The target is a bacterial DUF4286 family protein; the sequence shown may be one domain of it. The binder is an antibody Fv, one heavy-chain and one light-chain variable domain. Every structure and every binding outcome described here is a computed prediction, not a laboratory measurement.

Target sequence: MSLYYIISCDAVPGEEENLDEFLSQRAVPFWVSQPGVRAVQVLGTILSDDSKRLIIIEVADLEDLERIQAQREHRHLRRQLLAYAGHATSQIYYTVAFVSAP

Starting binder: VH: QVQLLQSGAELVRPGSSVKISCKASGYTFTNFVMHWVKQRPGQGLEWIGQIYLKRGRIHYNGNFRDKATLTADKSSSTAYMHLSSLTSEDSAVYFCARHLQLYGPFAYWGQGTLVTVSA VL: DIQMTQSPASLSVSVGETVTITCRASENIYASLIWYQQKQGKSPQLLVYAARRLADGVPSRFSGSGSGTQYSLKINSLQSEDFGSYYCQHSYKRPYTFGAGTKLEIK

The predicted pose of the binder on its target:
Amino acid sequence: MSLYYIISCDAVPGEEENLDEFLSQRAVPFWVSQPGVRAVQVLGTILSDDSKRLIIIEVADLEDLERIQAQREHRHLRRQLLAYAGHATSQIYYTVAFVSAP
Amino acid sequence: QVQLLQSGAELVRPGSSVKISCKASGYTFTNFVMHWVKQRPGQGLEWIGQIYLKRGRIHYNGNFRDKATLTADKSSSTAYMHLSSLTSEDSAVYFCARHLQLYGPFAYWGQGTLVTVSA
Amino acid sequence: DIQMTQSPASLSVSVGETVTITCRASENIYASLIWYQQKQGKSPQLLVYAARRLADGVPSRFSGSGSGTQYSLKINSLQSEDFGSYYCQHSYKRPYTFGAGTKLEIK
Repeated sequence: MSLYYIISCDAVPGEEENLDEFLSQRAVPFWVSQPGVRAVQVLGTILSDDSKRLIIIEVADLEDLERIQAQREHRHLRRQLLAYAGHATSQIYYTVAFVSAP
Repeated sequence: QVQLLQSGAELVRPGSSVKISCKASGYTFTNFVMHWVKQRPGQGLEWIGQIYLKRGRIHYNGNFRDKATLTADKSSSTAYMHLSSLTSEDSAVYFCARHLQLYGPFAYWGQGTLVTVSA
Repeated sequence: DIQMTQSPASLSVSVGETVTITCRASENIYASLIWYQQKQGKSPQLLVYAARRLADGVPSRFSGSGSGTQYSLKINSLQSEDFGSYYCQHSYKRPYTFGAGTKLEIK
């Protein structure tokens, strides 16, 4: 079963496009290229303020996540995020239940 | 299915202008960024700029800021590129393109519009 | 602007051979590297994105690799439909520049 590293952040007002481009075109390629990463999603909101973003990174295990987080490139991308987004929070999740629809 | 259908070939004189259209179908037009790309014969691909109606944002490659103007019409789901003060250097095939998802690589391309600038 | 240096400019090879095309970025692009195939007279077609991810429908004989500033596209066991031009592109920051291209021709 995968672990899910989930980051929540809010775009600085006026930086919404730059945040989305950063997340989609810089952060996602970095994460998905790393051994042990199975998928990366970036989600926005509808029917509310269009400033919130949720980044969901599916990893094989904690060792893979820790190795990636120790990289200089990860620190650089984290610093870049702060140019476009306010305080980011993150958590590591495991699956309690999953069933796909037919 | 996502489709991008461009206007036909143009033969124009130096100093004139041309407006190329790119009609989108198969998706919610305003939700996706539309890109434009130039390809000169024997030379590679060059990114011109992008337009994003949802956010009202347009970005240009600096090399095209005084050459290209990007617009779009929501009601017809059509993007336009206006090229002004044409010279022989503007003779090329011009493509519109859309990302695979909301962002990312260009997965959907128009068929290209040949612009030929000659006497 | 980020410059993309693609090599070789052309290759003449036979069906069944394996080729490698390289692309170097002038700065770290963090795997934001895309490969396109373009057949004569056609639009570019997406092959690889995020350096290593094959687009849907792309045969497994294609593979992408690399990190930092150095990236490669490998085509194993070439088929007749693989001849054409190949371009890398970065999507790291505007402007999104392309490599000069590699023309792959039948020997």

Residues are numbered sequentially along each chain as shown, not by an antibody scheme.

The site is mostly helical. One stretch is acidic, with the target's E16, E17, D20 and E21, and D50 lies in a nearby loop. It runs on through polar S24, Q25 and R26 to a greasier patch of P29, F30 and V32. A second helix adds E73, H76, L77 and Q80. In the starting design, heavy-chain CDR-H2 faces the acidic stretch, CDR-H3 reaches D20 to Q25, and the light chain covers Q25 to S33 and the second helix.

Each candidate below is compared with the incumbent, the best design so far.

## Candidate 1: light-chain Y30M

Problem: Position 30 is in CDR-L1. Would you be able to tell me whether light-chain Y30M damages the interface between this binder and the target?

Solution: No, it likely benefits binding, and the candidate becomes the incumbent. Y30 packs against the target's F30, E73, H76 and L77 and pairs backbone to backbone with F30. M30 keeps the packing on F30, E73 and L77 but loses the rest. Methionine is nonpolar, which presumably suits F30 and L77, yet the shorter contact list doesn't explain the predicted gain.

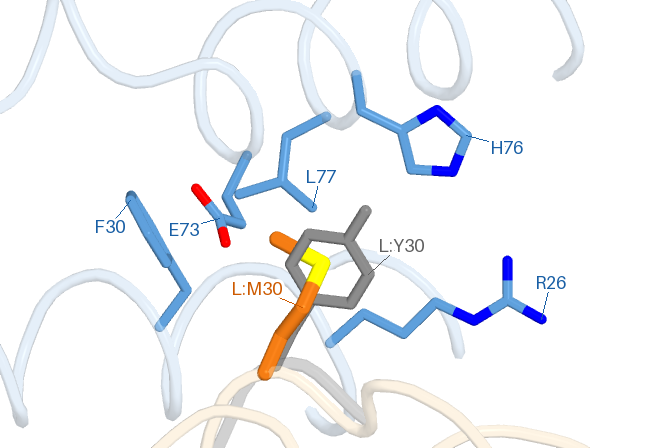
Light-chain Y30M near target residues R26, F30, E73, H76 and L77, with the old side chain gray, the new one orange and the target blue. Each close-up shows one of several predicted models, with close polar atoms joined by dashes; only those that persist from model to model count as bonds in the text.

## Candidate 2: heavy-chain R57S and Y103K, light-chain K93L

Problem: These mutations fall in CDR-H2, CDR-H3 and CDR-L3. When comparing with the incumbent, could you kindly tell me if this version has improved binding to the target?

Solution: No, predicted binding declines sharply, and the incumbent stays. In it, heavy-chain R57 forms a salt bridge with E17, Y103 packs on D20, E21, S24 and Q25, and light-chain K93 only grazes R26. The model finds no reliable placement for the new version, so its contacts can't be read. Losing R57's positive charge beside E17 may hurt, but the three mutations can't be separated.

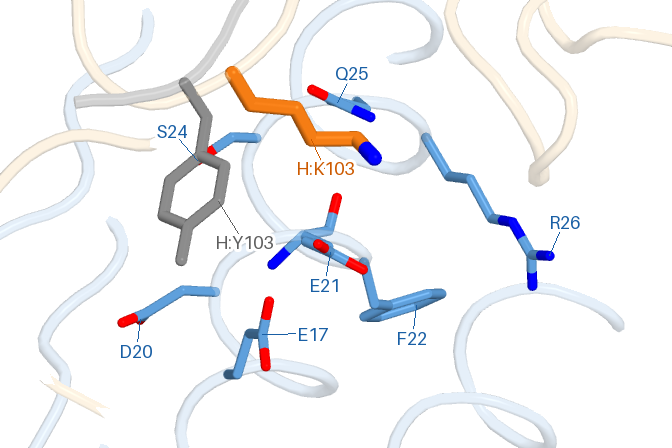
Heavy-chain Y103K laid onto the earlier design's pose, near target residues E17, D20, E21, S24 and Q25.

## Candidate 3: heavy-chain Y52N

Problem: Position 52 is in CDR-H2. Should I prioritize heavy-chain Y52N when choosing which binders to make?

Solution: Yes, prioritize it; predicted binding rises by a large margin, and this is the new incumbent. Y52 only packs on the target's E17, whereas N52 packs there and also hydrogen-bonds to it. Nearby, heavy-chain R55 gains a salt bridge with D20, R57 a hydrogen bond to the backbone of G14, and H59 a hydrogen bond to E17. A small polar side chain probably suits this acidic spot better than a bulky ring.

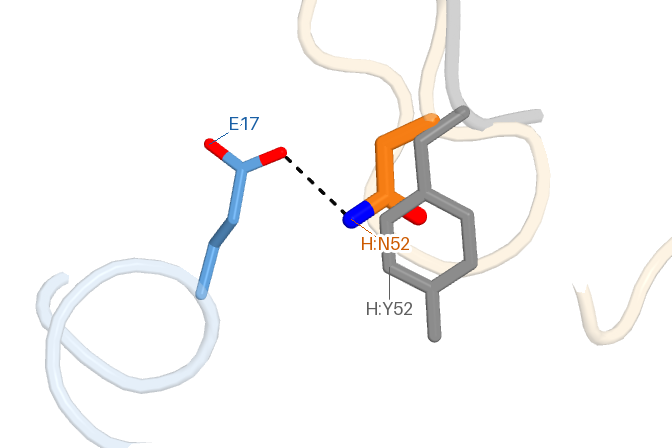
Heavy-chain Y52N beside target residue E17.

## Candidate 4: heavy-chain N52D, light-chain S32N and Y92F

Problem: The mutations sit in CDR-H2, CDR-L1 and CDR-L3. With respect to the target, would you kindly let me know whether this variant is predicted to be an improvement on the incumbent?

Solution: No, it is predicted to be a large step backward, and the incumbent stays. There, N52 hydrogen-bonds to E17, light-chain S32 hydrogen-bonds to the backbone of Q25, and Y92 holds R26 and hydrogen-bonds to Q80. No trustworthy pose emerges for the variant. Aspartate would put a negative charge beside E17, a likely source of repulsion, though the blame can't be assigned among three mutations.

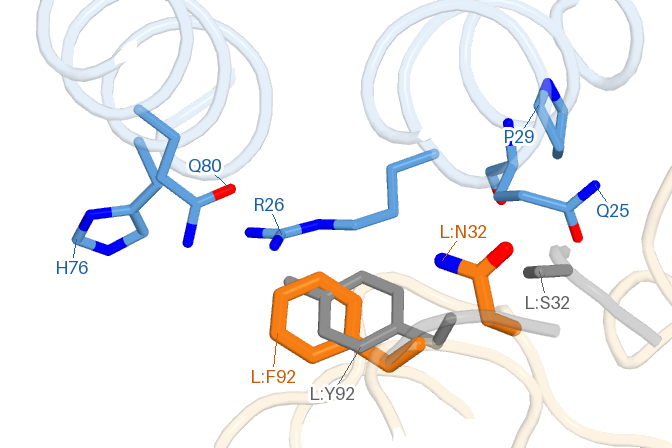
Light-chain Y92F and S32N near target residues Q25, R26, P29, H76 and Q80.

## Candidate 5: heavy-chain R55S, light-chain A31D and Y92H

Problem: One mutation is in CDR-H2, one in CDR-L1 and one in CDR-L3. Is this variant worse at binding than the incumbent?

Solution: Yes, it is predicted to be much worse, and it is not carried forward. In the incumbent, heavy-chain R55 forms salt bridges with D20 and D50, light-chain A31 packs on P29, and Y92 contacts R26 and Q80. The new placement is too uncertain to interpret. Serine can't replace arginine's charge, which may matter here, but the combination hides each mutation's share.

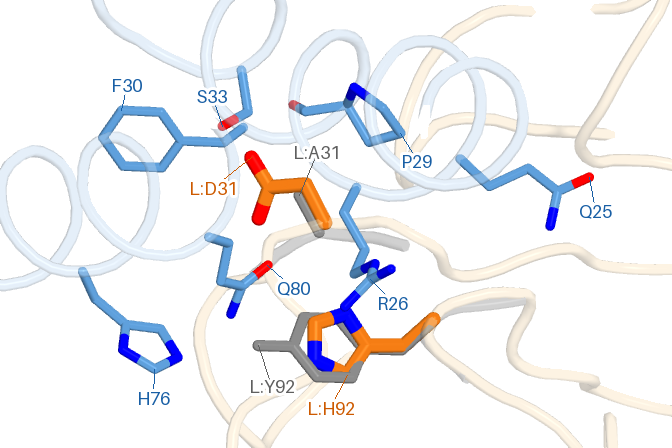
Light-chain Y92H and A31D laid onto the earlier design's pose, near target residues Q25, R26, P29, F30 and Q80.

## Candidate 6: light-chain A31K

Problem: Position 31 is in CDR-L1. Would you be able to tell me whether light-chain A31K damages the interface between this binder and the target?

Solution: Yes, predicted binding suffers badly, and the incumbent stays. A31 packs on the target's P29; K31 settles on nothing. The neighboring light-chain M30 also loses its backbone pairing with F30. A long, charged side chain is probably a poor match for the nonpolar surface that alanine touches.

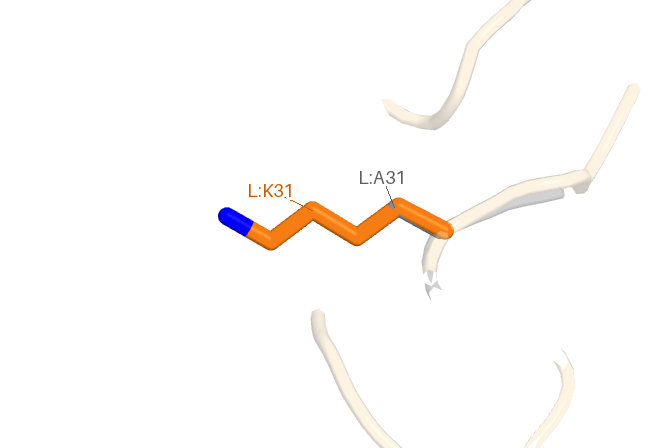
Light-chain A31K, with the old binder laid onto the new pose; no target residue is close enough to be drawn.

## Candidate 7: heavy-chain R55K and G104T, light-chain A31M

Problem: These mutations touch CDR-H2, CDR-H3 and CDR-L1. When comparing with the incumbent, could you kindly tell me if this version has improved binding to the target?

Solution: No, predicted binding drops a long way, and the incumbent stays. K55 packs on E17 but lacks R55's salt bridges with D20 and D50. T104 packs on Q25 but loses G104's backbone hydrogen bond to it. M31 moves from P29 to S33. Heavy-chain R57 gains a salt bridge with E17, evidently not enough to compensate. Which mutation costs most is unclear.

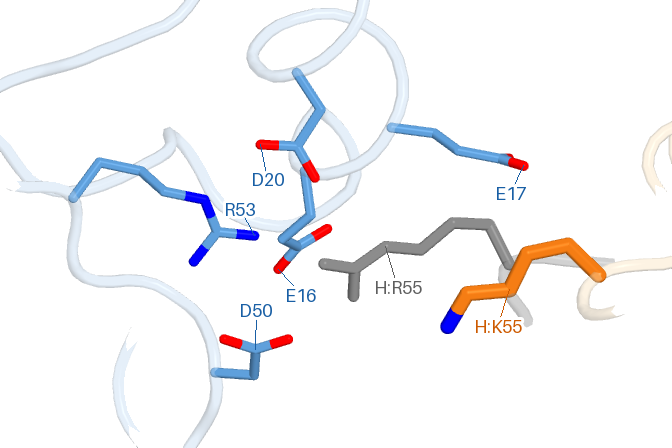
Heavy-chain R55K near target residues E16, E17, D20, D50 and R53.

## Candidate 8: light-chain A50Y, S91Y and R94Y

Problem: Position 50 is in CDR-L2; 91 and 94 are in CDR-L3. Should I prioritize this triple mutation when choosing which binders to make?

Solution: No, deprioritize it; predicted binding falls steeply, and the incumbent stays. There, A50 packs on P29, S91 makes a backbone hydrogen bond to Q25, and R94 forms a salt bridge with E21. The model can't place the variant with confidence. Tyrosine can't supply R94's positive charge, a plausible part of the loss, but the bulk added at 50 and 91 is not ruled out.

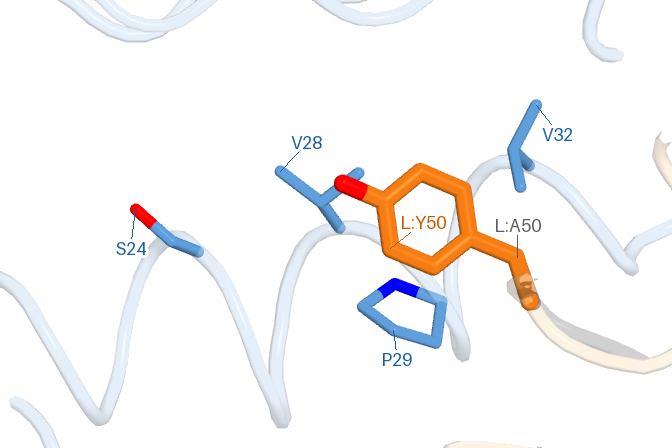
Light-chain A50Y laid onto the earlier design's pose, near target residues S24, V28, P29 and V32.

## Candidate 9: heavy-chain G104N

Problem: Position 104 is in CDR-H3. With respect to the target, would you kindly let me know whether the heavy-chain G104N variant is predicted to be an improvement on the incumbent?

Solution: No, it is predicted to be a large step backward, and the incumbent stays. G104's backbone hydrogen bond to Q25 disappears, and N104 merely brushes S24 and P29. Heavy-chain R57 picks up E17 and N18, but H59 lets go of E17 and light-chain N28 of E73. Glycine has no side chain, so the likeliest reading is that added bulk is unwelcome here.

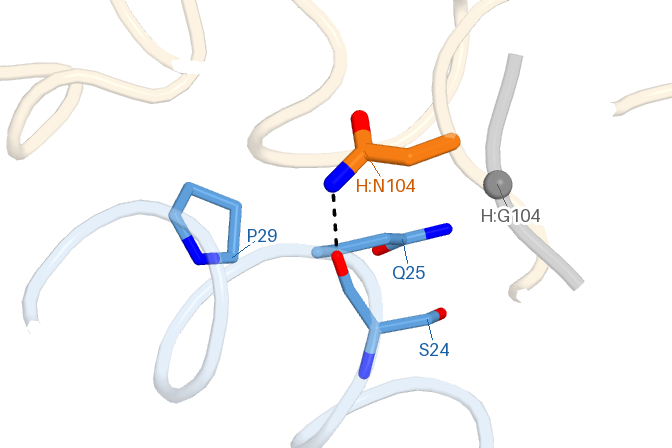
Heavy-chain G104N near target residues S24, Q25 and P29.

## Candidate 10: light-chain Y92H

Problem: Position 92, in CDR-L3, is now changed by itself. Is the light-chain Y92H variant worse at binding than the incumbent?

Solution: No, the two are predicted to be comparable, and the incumbent stays. H92 keeps the backbone hydrogen bond to R26 and the packing on it, giving up only Y92's hydrogen bond to Q80. Histidine is also aromatic, which may be why the packing survives. This makes Y92H alone an unlikely cause of candidate 5's predicted collapse.

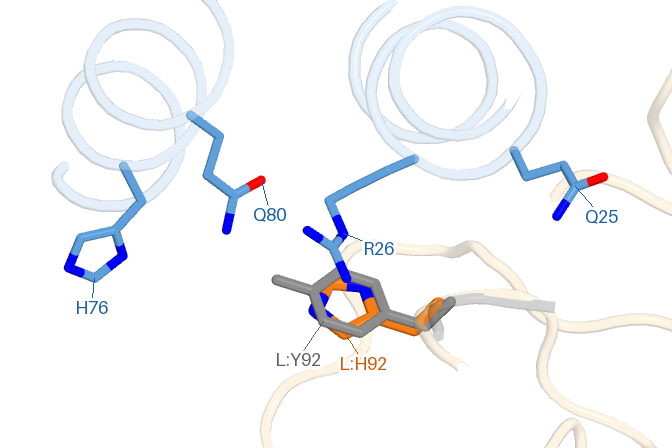
Light-chain Y92H near target residues Q25, R26, H76 and Q80.

## Candidate 11: light-chain R94Q

Problem: Position 94 is in CDR-L3. Would you be able to tell me whether light-chain R94Q damages the interface between this binder and the target?

Solution: Yes, predicted binding suffers heavily, and the incumbent stays. R94's salt bridge with E21 is gone, and Q94 hardly reaches that residue. Heavy-chain H59 also loses its hydrogen bond to E17, while R57 gains a salt bridge there. Glutamine is polar but neutral, so the missing positive charge is the probable reason.

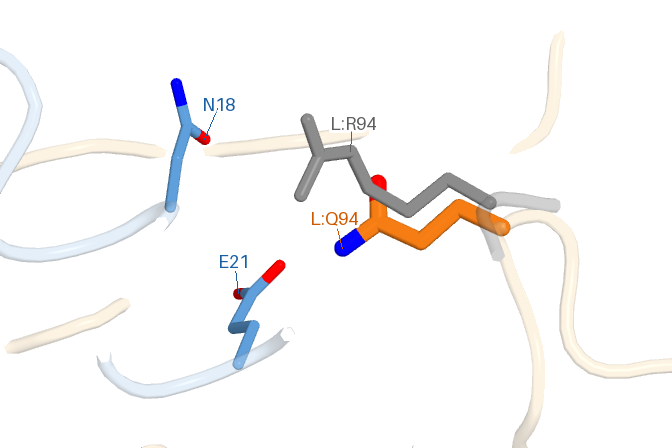
Light-chain R94Q near target residues N18 and E21.

## Candidate 12: heavy-chain R57Y

Problem: Position 57 is in CDR-H2. When comparing with the incumbent, could you kindly tell me if the heavy-chain R57Y version has improved binding to the target?

Solution: No, predicted binding is on a par, and the incumbent stays. Y57 still packs on E17 but drops R57's hydrogen bond to the backbone of G14. Heavy-chain Q50 gains a hydrogen bond to E17, which may offset that. Tyrosine's size probably preserves the packing.

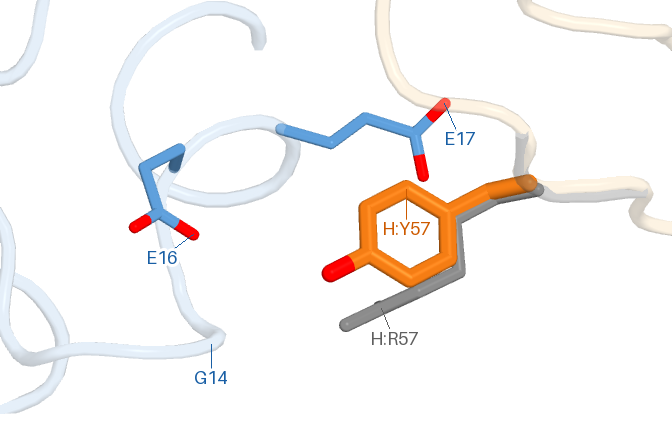
Heavy-chain R57Y near target residues G14, E16 and E17.

## Candidate 13: heavy-chain R55Y, light-chain R53I and S91Y

Problem: The mutations lie in CDR-H2, CDR-L2 and CDR-L3. Should I prioritize this combination when choosing which binders to make?

Solution: Yes, prioritize it; binding is predicted to rise, and this is the new incumbent. Y55 gives up R55's salt bridges with D20 and D50, but packs on E16 and E17 and hydrogen-bonds to D20 and the target's R53. Light-chain I53 packs on V32, where its predecessor had no steady contact. Y91 keeps the backbone hydrogen bond to Q25 and adds packing on P29. Isoleucine against valine is a sensible nonpolar match, but the gain belongs to the set.

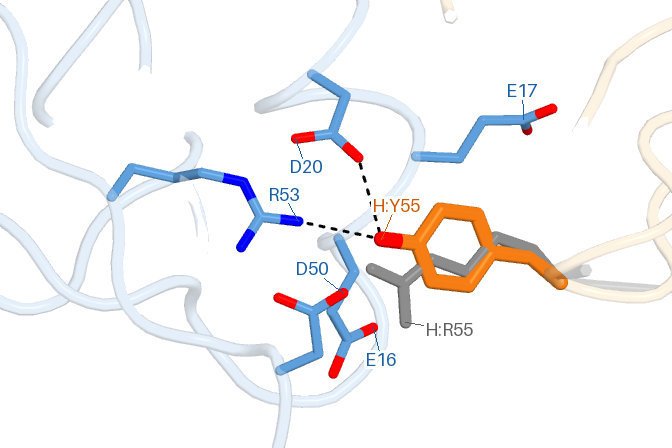
Heavy-chain R55Y near target residues E16, E17, D20, D50 and R53.

## Candidate 14: light-chain N28G

Problem: Position 28 is in CDR-L1. With respect to the target, would you kindly let me know whether the light-chain N28G variant is predicted to be an improvement on the incumbent?

Solution: No, it is predicted to be roughly equal, and the incumbent stays. N28 hydrogen-bonds to E73; G28 has no side chain to do so. Light-chain M30 gains packing on H76. The lost hydrogen bond apparently contributes little.

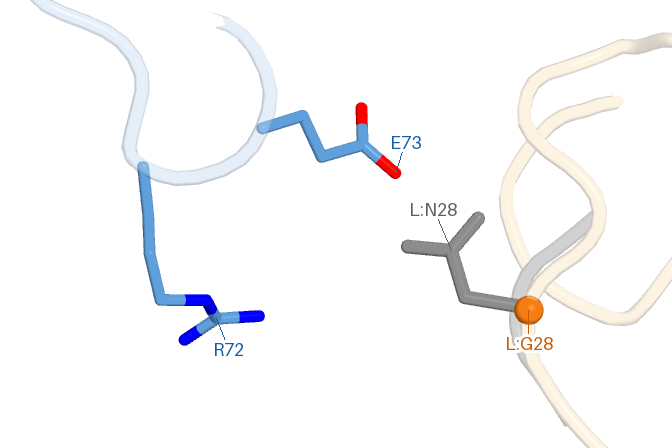
Light-chain N28G near target residues R72 and E73.

## Candidate 15: light-chain R52H

Problem: Position 52 of the light chain is in CDR-L2. Is the light-chain R52H variant worse at binding than the incumbent?

Solution: No, they are predicted to be comparable, and the incumbent stays. R52 hydrogen-bonds to the backbone of V32 and packs on S33. H52 loses the hydrogen bond but packs on both residues, which may balance out.

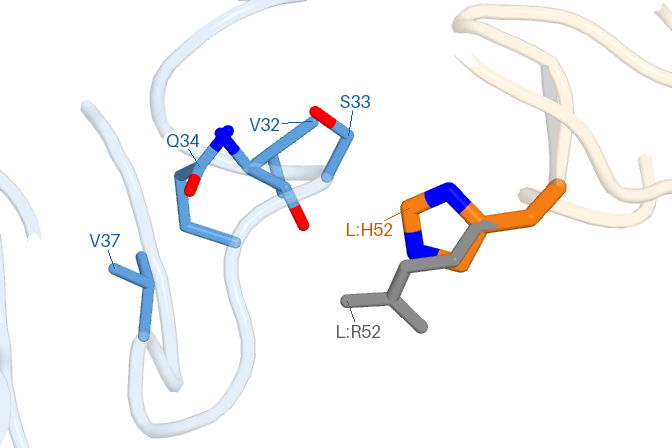
Light-chain R52H near target residues V32, S33, Q34 and V37.

## Candidate 16: light-chain Y91G

Problem: Position 91 is in CDR-L3. Would you be able to tell me whether light-chain Y91G damages the interface between this binder and the target?

Solution: No, predicted binding holds, without improving, so the incumbent stays. G91 loses Y91's packing on Q25 and P29 but keeps the backbone hydrogen bond to Q25. The side chain therefore seems dispensable here.

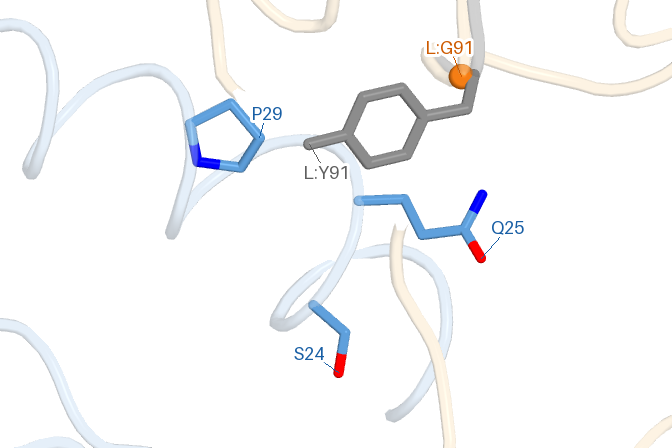
Light-chain Y91G near target residues S24, Q25 and P29.

## Candidate 17: heavy-chain G104T, light-chain Y91L and Y92D

Problem: One mutation is in CDR-H3 and two are in CDR-L3. When comparing with the incumbent, could you kindly tell me if this version has improved binding to the target?

Solution: No, predicted binding declines severely, and the incumbent stays. T104 loses the backbone hydrogen bond to Q25. L91 keeps its own, but no longer packs on P29. D92 gains a salt bridge with R26 while losing the backbone hydrogen bond there and the one to Q80. G104N alone was also predicted to be far worse, so T104 is a likely contributor, though not a proven one.

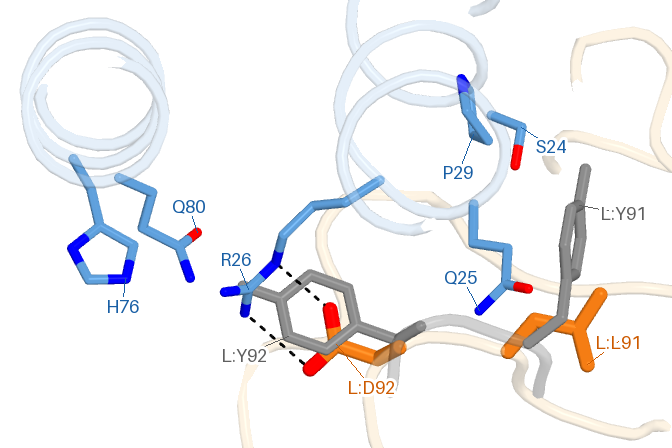
Light-chain Y92D and Y91L near target residues S24, Q25, R26, P29 and Q80.

## Candidate 18: light-chain N28I

Problem: Position 28 in CDR-L1 is changed again, now to a nonpolar residue. Should I prioritize light-chain N28I when choosing which binders to make?

Solution: No particular reason; predicted binding is unchanged, and the incumbent stays. I28 can't hydrogen-bond through its side chain and only skims E73. As with glycine, losing N28's hydrogen bond appears to cost little.

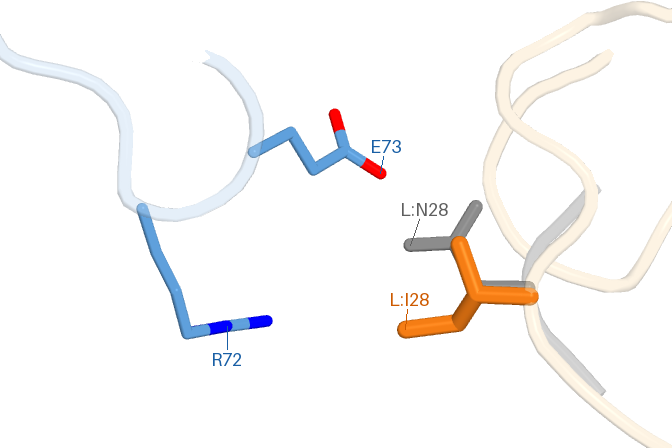
Light-chain N28I near target residues R72 and E73.

## The design that stands at the end

The best design is candidate 13, predicted to bind far better than the starting one. It carries heavy-chain Y52N and R55Y with light-chain Y30M, R53I and S91Y.

Final binder: VH: QVQLLQSGAELVRPGSSVKISCKASGYTFTNFVMHWVKQRPGQGLEWIGQINLKYGRIHYNGNFRDKATLTADKSSSTAYMHLSSLTSEDSAVYFCARHLQLYGPFAYWGQGTLVTVSA VL: DIQMTQSPASLSVSVGETVTITCRASENIMASLIWYQQKQGKSPQLLVYAARILADGVPSRFSGSGSGTQYSLKINSLQSEDFGSYYCQHYYKRPYTFGAGTKLEIK

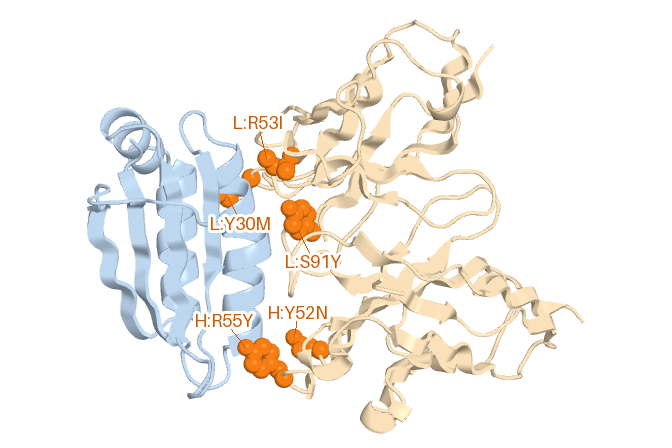
The whole final complex, with the target pale blue, the binder pale orange and the side chains that differ from the start shown as orange spheres.

## What this target wants from a binder

The predictions favor a heavy chain that meets the acidic stretch with polar or positively charged groups. Position 52 wants a small, neutral, polar side chain such as asparagine; aspartate is a doubtful choice, though tested only in company. At 55, tyrosine works within a winning set, while serine and lysine appear only in failing ones. Position 57 accepts arginine or tyrosine. Position 104 should stay glycine, since every version that replaces it is predicted to be far worse.

On the light chain, keep R94 for its charge opposite E21, and keep 31 small and uncharged, as lysine alone is predicted to be very costly. Methionine at 30 suits the greasy patch, and isoleucine at 53 probably does too. Positions 28, 52 and 91 tolerate change, as does 92 when histidine replaces tyrosine, so they are natural places to adjust other properties. Above all, avoid adding negative charge near E17 or giving up the positive charge facing E21.